The target is a DUF3263 domain-containing protein from Rhodococcus.

Target sequence: MTTEDQEFIDFATKWLPFGGGDEYILPQFGVTPYTFYLRLHTLLQSRPTLGLGLTAKRKLAEACAAKLSQRSRRASELV

Starting nanobody, numbered sequentially along the chain: EVKLVESGGGLVQPGGSLRLSCAASGSVTFKYNIGWYRQTPGKQRDLVADIIVESFINYGDSVKGRFTISRDNTKNTVYLQMNSLKPEDTAVYYCYGVGDDDTDYWGQGTQVTVSS

Predicted complex (target, then binder):
């Protein structure tokens, strides 16, 4: 597991309870919010616990899926 | 060139069934956000069904229990099985996906008409 992977976990743990910090993702990590949440979801499905309890992992994974789904909803509204 | 190509639309009687297909072509894959929207004239495109990160499936409230989204083994083709069709399901159905290039893609749409 890389240092950047841990930074993704720490960032999401901090901001997702408040609705996320999506506007800070590109400046801090150099990726779009979509890519951030996709990679984060992948990390949460991998074997390492990353210092998270099962409930916290599940809640973060669900939040990632919600954020990923919002991408599609926003695209449909702008059409 | 990358395209999403819908097929399977048509005219069907109420209570009937249709199966829509969406095939992705080109070098971009649509693994993590792919699904179906529909639009009637004068309205926004509404979610019908999608598959998020290969495992989270969402349905619009009006189609739950009647429509089923699925993927084939290659995961670059997505299907929408539409059963117990009603006149209010009449719409243009669009395939939508987010490519691995972080770009939104829309198909050109396929007309579904449910009428006596």
């Amino acid at each position: 597991m890389t240092t950047e992977d841990q930074e993704f976990i720490d960032f999401a743990t901090k901001w997702l309870p408040f609705g996320g910090g999506d506007e800070y993702i590109l400046p801090q990590f150099g990726v779009t919010p979509y890519t951030f949440y996709l990679r984060l979801h992948t990390l949460l499905q991998s074997r390492p616990t990353l210092g998270l309890g099962l409930t916290a992992k599940r809640k973060l994974a669900e939040a990632c899926a919600a954020k990923l789904s919002q991408r599609s909803r926003r695209a449909s509204e702008l059409v | 060139e990358v395209k999403l190509v819908e097929s399977g639309g048509g005219l069907v009687q109420p209570g009937g069934s249709l199966r829509l297909s969406c095939a992705a072509s080109g070098s971009v894959t649509f693994k993590y956000n792919i699904g179906w929207y529909r639009q009637t004239p004068g309205k926004q495109r509404d979610l019908v069904a999608d598959i998020i990160v290969e495992s989270f499936i969402n349905y619009g409230d009006s189609v739950k229990g009647r429509f089923t989204i699925s993927r084939d083994n290659t995961k670059n083709t997505v299907y929408l099985q539409m059963n117990s069709l009603k006149p209010e399901d009449t719409a243009v159905y669009y395939c939508y996906g987010v490519g691995d290039d972080d770009t939104d893609y829309w198909g050109q749409g396929t007309q579904v008409t449910v009428s006596s």

The structures and effects described here are all computed predictions, and none has been tested by experiment.

The first design makes the mutation D102E in the nanobody's CDR3, where Asp102 hydrogen-bonds to target Thr32 and holds target Arg71 through a salt bridge and a backbone hydrogen bond. In this variant, predicted recognition of the target is essentially intact. Glu102 loses the salt bridge, keeps both hydrogen bonds, adds another to target Thr35 and rests against target Tyr34. These changes may cancel out, and the starting sequence remains the current lead.

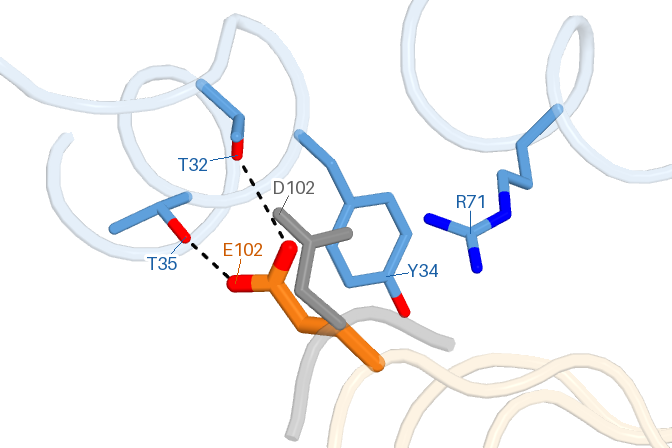
D102E, with the old side chain in gray, the new one in orange, and target Thr32, Tyr34, Thr35 and Arg71 in blue. Dashes in these pictures mark polar contacts in a single prediction; only those that persist from model to model count as bonds in the text.

N33V replaces a CDR1 asparagine that lies against target Tyr34 and hydrogen-bonds to the target's Tyr34, Ser72 and Leu68 backbone. Modelled in complex, the variant seems no different as a binder, and it is not kept. Valine only grazes those three residues, so the contacts do not explain why it is tolerated.

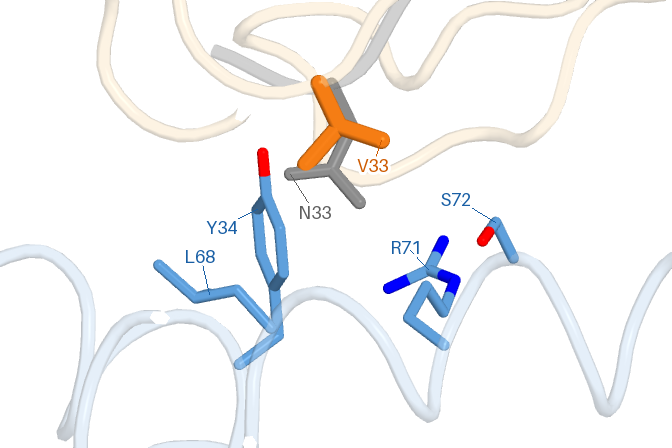
N33V beside target Tyr34, Leu68, Arg71 and Ser72.

D102Y puts an aromatic ring in place of the aspartate that engages target Thr32 and Arg71. Relative to the current lead, it makes the predicted interaction much weaker. No reliable pose emerges, but lost charge, added bulk or both could be responsible.

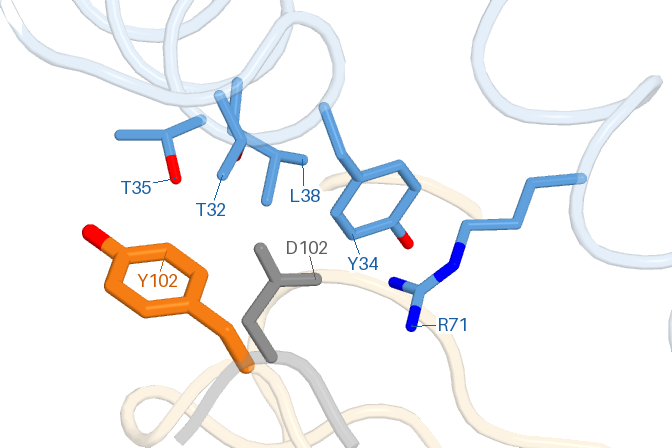
D102Y with target Thr32, Tyr34, Thr35, Leu38 and Arg71.

Y96T shortens a CDR3 residue whose ring lies against Ser72 and Ala75 on a target helix. Per the model, it probably impairs recognition severely. The complex cannot be placed with confidence. Small helical residues offer a shallow surface suited to a flat ring, and threonine is presumably too short to cover it.

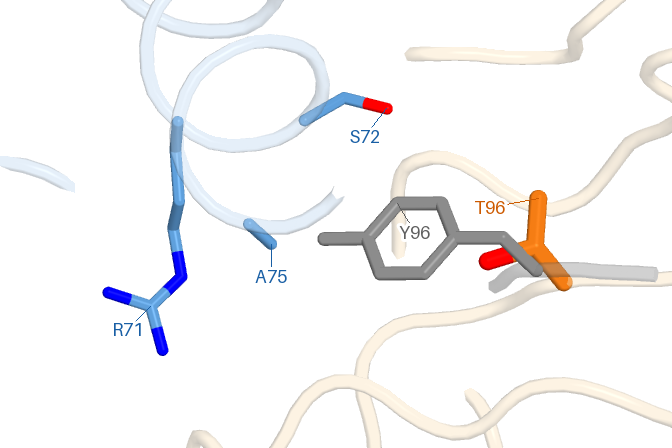
Y96T near target Arg71, Ser72 and Ala75.

D102S exchanges the acidic partner of target Thr32 and Arg71 for a small, neutral residue. Its predicted affinity comes out far behind that of the current lead, and its contacts are uncertain. Since both serine and tyrosine do badly while glutamate is tolerated, negative charge near target Arg71 seems to matter more than size, even without a direct salt bridge.

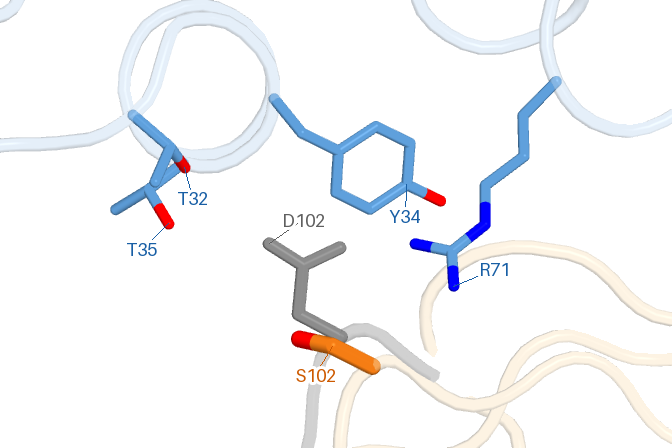
D102S with target Thr32, Tyr34, Thr35 and Arg71.

D50H alters a CDR2 aspartate in marginal contact with target Ser72. In this variant, predicted recognition is poorer. The modelled arrangement is too doubtful to interpret, though the larger imidazole may be hard to accommodate beside the target helix.

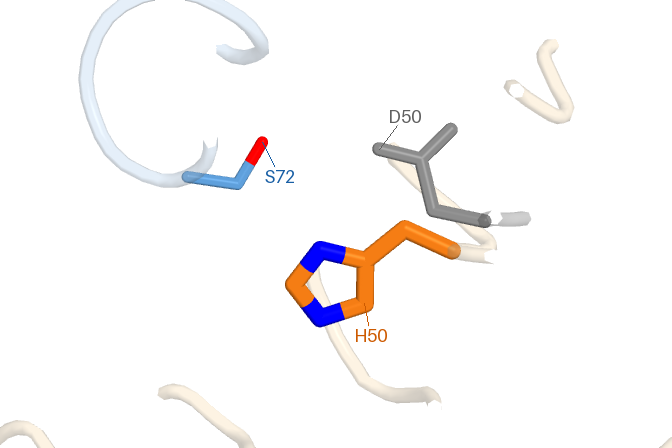
D50H next to target Ser72.

N33M substitutes a long, nonpolar side chain for the amide that bonds to target Tyr34, Leu68 and Ser72. Modelled with the target, the variant appears to be a far weaker binder, with no dependable pose. Valine also gives up those bonds, so methionine's extra length is a likely additional burden.

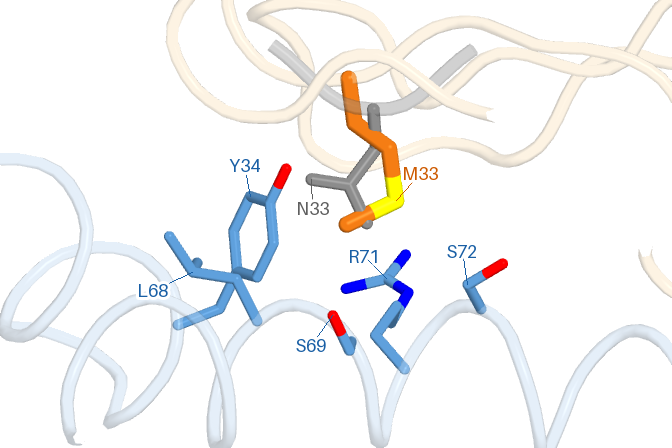
N33M among target Tyr34, Leu68, Ser69, Arg71 and Ser72.

V98Y enlarges a CDR3 valine nestled against target Tyr34 and Arg71. Compared with the current lead, it greatly weakens the computed interaction. The tyrosine's position is unresolved, but its ring may not fit beside two large target side chains.

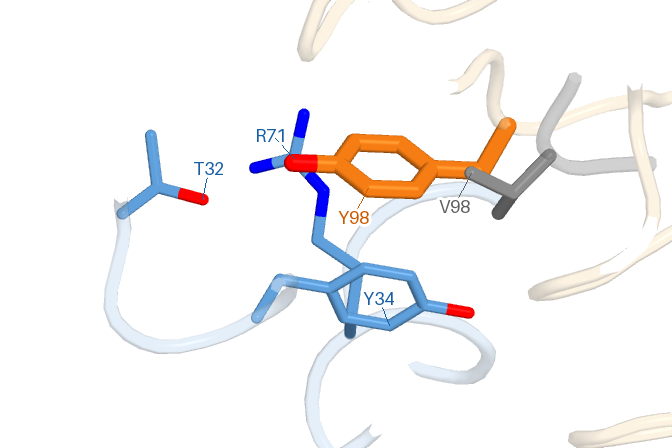
V98Y with target Thr32, Tyr34 and Arg71.

S55D introduces a negative charge in CDR2, where Ser55 has no consistent contact with the target. According to the model, it probably enhances recognition. Asp55 also lacks a steady partner, but nanobody Asn58 gains a hydrogen bond to target Ser69. The benefit may be indirect, arising from loop positioning or longer-range electrostatics. This design becomes the current lead.

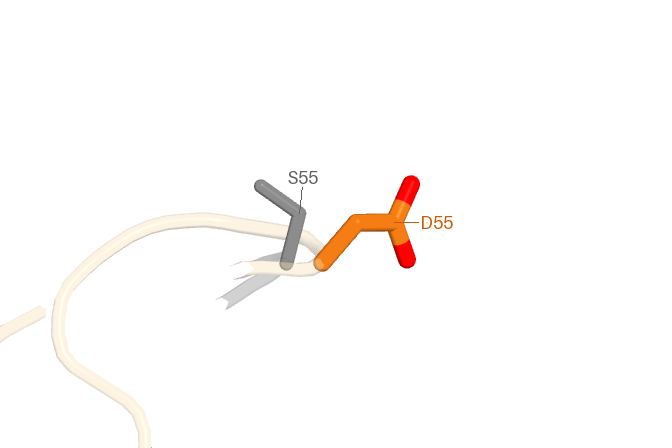
S55D, with no target residue close enough to be drawn.

Y96W, made with Asp55 in place, enlarges the ring that covers target Ser72 and Ala75. Set against the current lead, its computed affinity falls far behind, and no trustworthy pose is found. With both threonine and tryptophan disfavored, the site seems to require something close to tyrosine's size and shape.

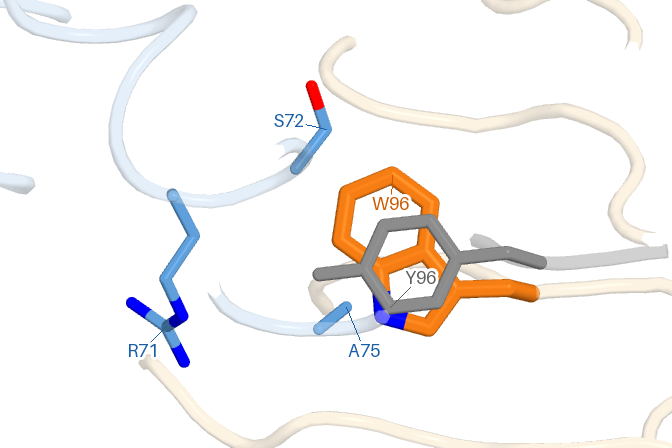
Y96W beside target Arg71, Ser72 and Ala75.

D104I places a hydrophobic residue where CDR3 makes a second salt bridge to target Arg71. In this variant, predicted recognition is much poorer. The new contacts cannot be assigned, but isoleucine has no means of pairing with a guanidinium group, which suggests that the arginine needs both acidic neighbors.

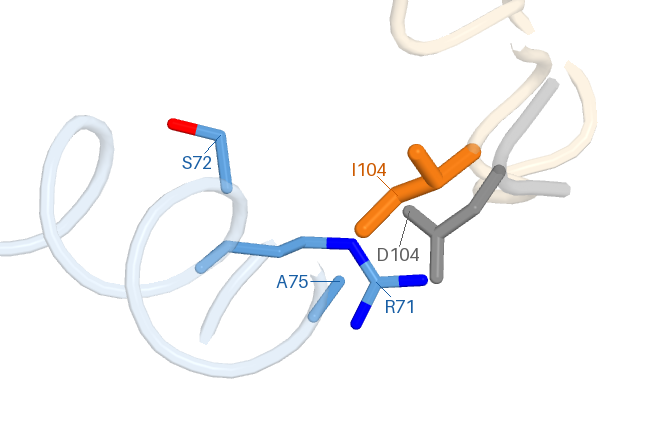
D104I near target Arg71, Ser72 and Ala75.

N33V now returns in the Asp55 background, again replacing the hydrogen-bond partner of target Tyr34, Leu68 and Ser72. The modelled variant seems a weaker binder than the current lead, and its pose is uncertain. Losing the hydrogen bonds is a plausible cost, although the contacts do not show why that cost appears only here. A mutation tolerated in one sequence need not be tolerated in a close relative.

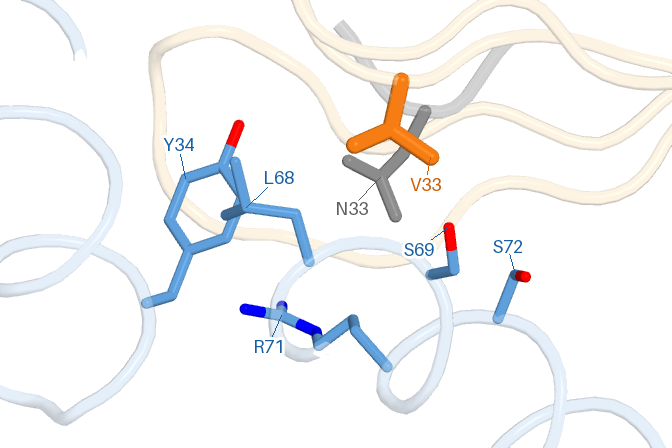
N33V with target Tyr34, Leu68, Ser69, Arg71 and Ser72.

N33D turns the same amide, with its bonds to target Tyr34, Leu68 and Ser72, into a carboxylate of similar shape. Relative to the current lead, it makes the predicted interaction far weaker and leaves the geometry unsettled. Asparagine can donate a hydrogen bond to a backbone carbonyl, such as that of target Leu68. Aspartate cannot, and may also bury an unpaired charge.

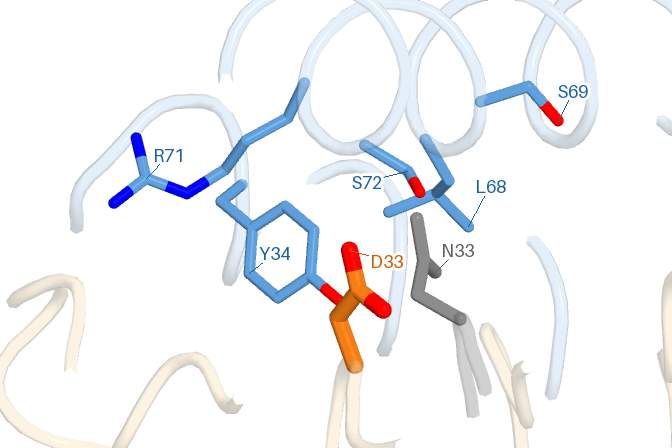
N33D among target Tyr34, Leu68, Ser69, Arg71 and Ser72.

Y32H changes the CDR1 ring that leans on target Leu38. Per the model, it probably improves recognition. His32 meets the same leucine, so the contacts offer no clear explanation, though the smaller ring may sit more comfortably. The mutation joins S55D in the current lead.

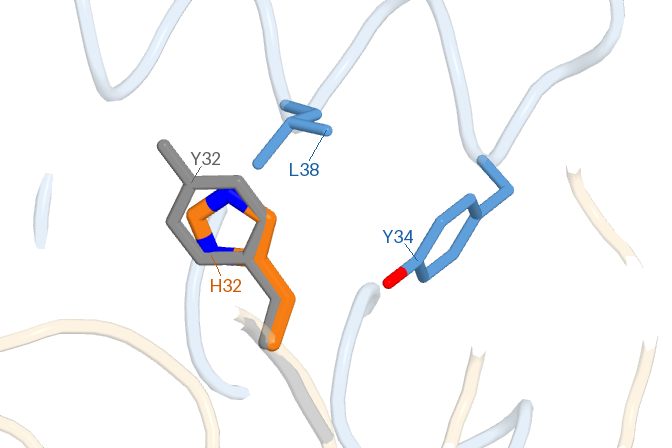
Y32H beside target Tyr34 and Leu38.

V98H puts a polar ring in place of the valine touching target Tyr34 and Arg71. Its expected affinity comes out far behind that of the current lead, with no well-defined complex. Together with the tyrosine result, this points to a tight space that suits a compact aliphatic group.

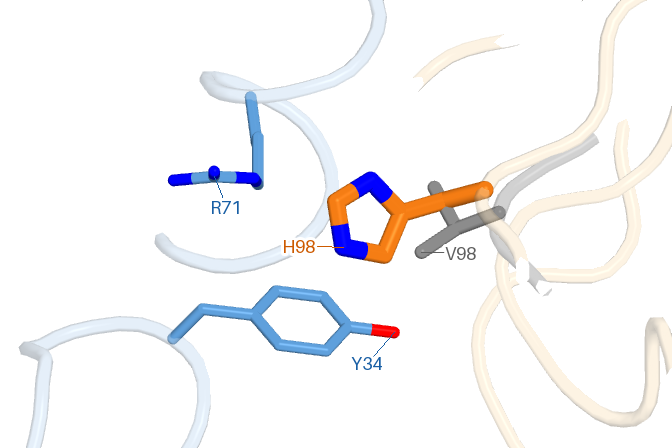
V98H with target Tyr34 and Arg71.

N58M replaces a CDR2 asparagine that, in the current lead, only brushes target Ser69. In this variant, predicted recognition is better. Met58 touches that serine just as lightly, but nanobody Asp50 and Asp55 gain hydrogen bonds to target Ser72 and Gln45, respectively, while framework Tyr37 loses its bond to the target's Ser72 backbone. A small shift that seats CDR2 more closely could account for the gain, and N58M is carried forward.

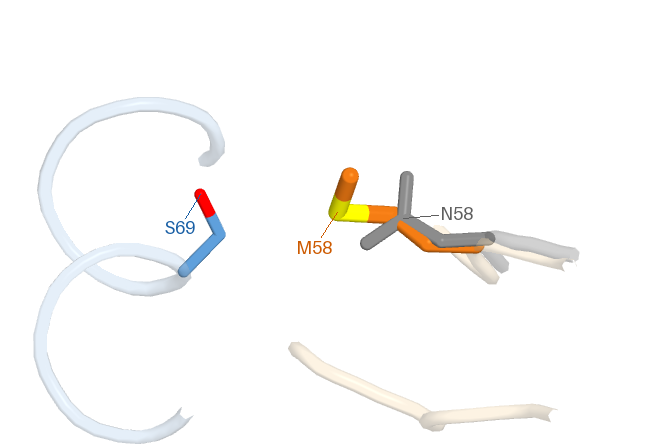
N58M next to target Ser69.

I52V trims one carbon from a CDR2 side chain that contacts target Leu68 and Ser69. Modelled in complex, the variant appears to bind more weakly than the current lead and is set aside. Valine keeps both contacts, and nanobody Tyr37 regains its bond to the target's Ser72 backbone. The shorter side chain probably fills the space less completely.

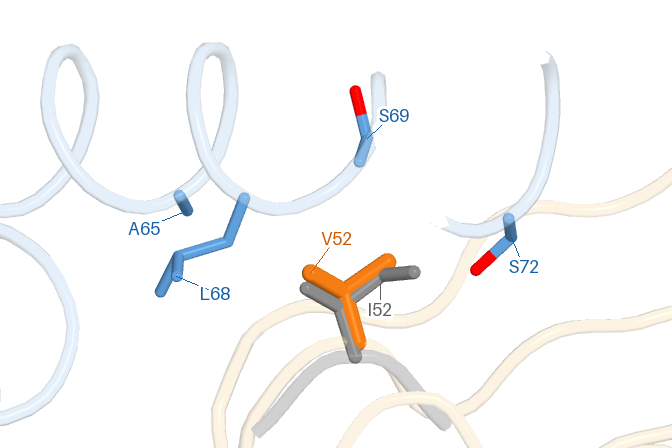
I52V with target Ala65, Leu68, Ser69 and Ser72.

The best design overall combines Y32H, S55D and N58M. It has a confidently modelled interface and is predicted to be a far better binder than the starting nanobody.

Final sequence: EVKLVESGGGLVQPGGSLRLSCAASGSVTFKHNIGWYRQTPGKQRDLVADIIVEDFIMYGDSVKGRFTISRDNTKNTVYLQMNSLKPEDTAVYYCYGVGDDDTDYWGQGTQVTVSS

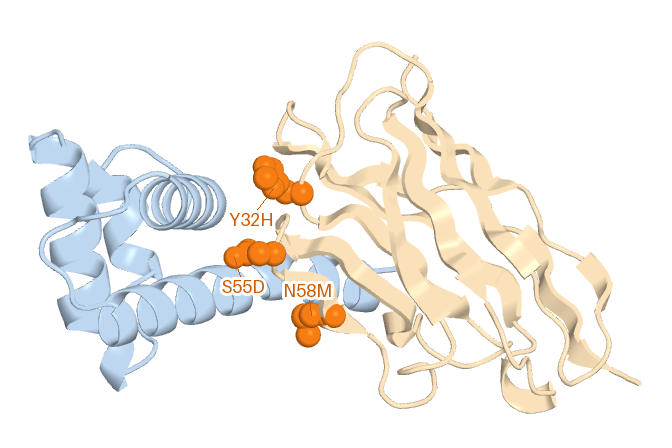
The whole final complex, with the target in pale blue, the nanobody in pale orange and the side chains changed by Y32H, S55D and N58M as orange spheres.

Against this largely helical surface, the predictions favor a binder with acidic residues at 102 and 104, facing target Arg71, and a compact valine at 98, against target Tyr34 and Arg71. They favor tyrosine at 96 over target Ser72 and Ala75, isoleucine at 52 against target Leu68 and Ser69, and asparagine at 33 to hydrogen-bond with target Tyr34, Leu68 and Ser72. The nanobody's framework residues Tyr37, Arg45 and Trp106 cover the target from Ser72 to Val79, and its Val53 and Phe56 meet target His41 and Ala65, although no design varies these positions.

The predicted gains come from binder positions with little initial contact: histidine at 32 beside target Leu38, methionine at 58, and aspartate at 55, which in the final model hydrogen-bonds to target His41 and Gln45. The models argue against removing either of the acids at 102 and 104, placing a ring at 50 or 98, resizing Tyr96, shortening Ile52, or trading the amide of Asn33 for a hydrophobic or acidic side chain.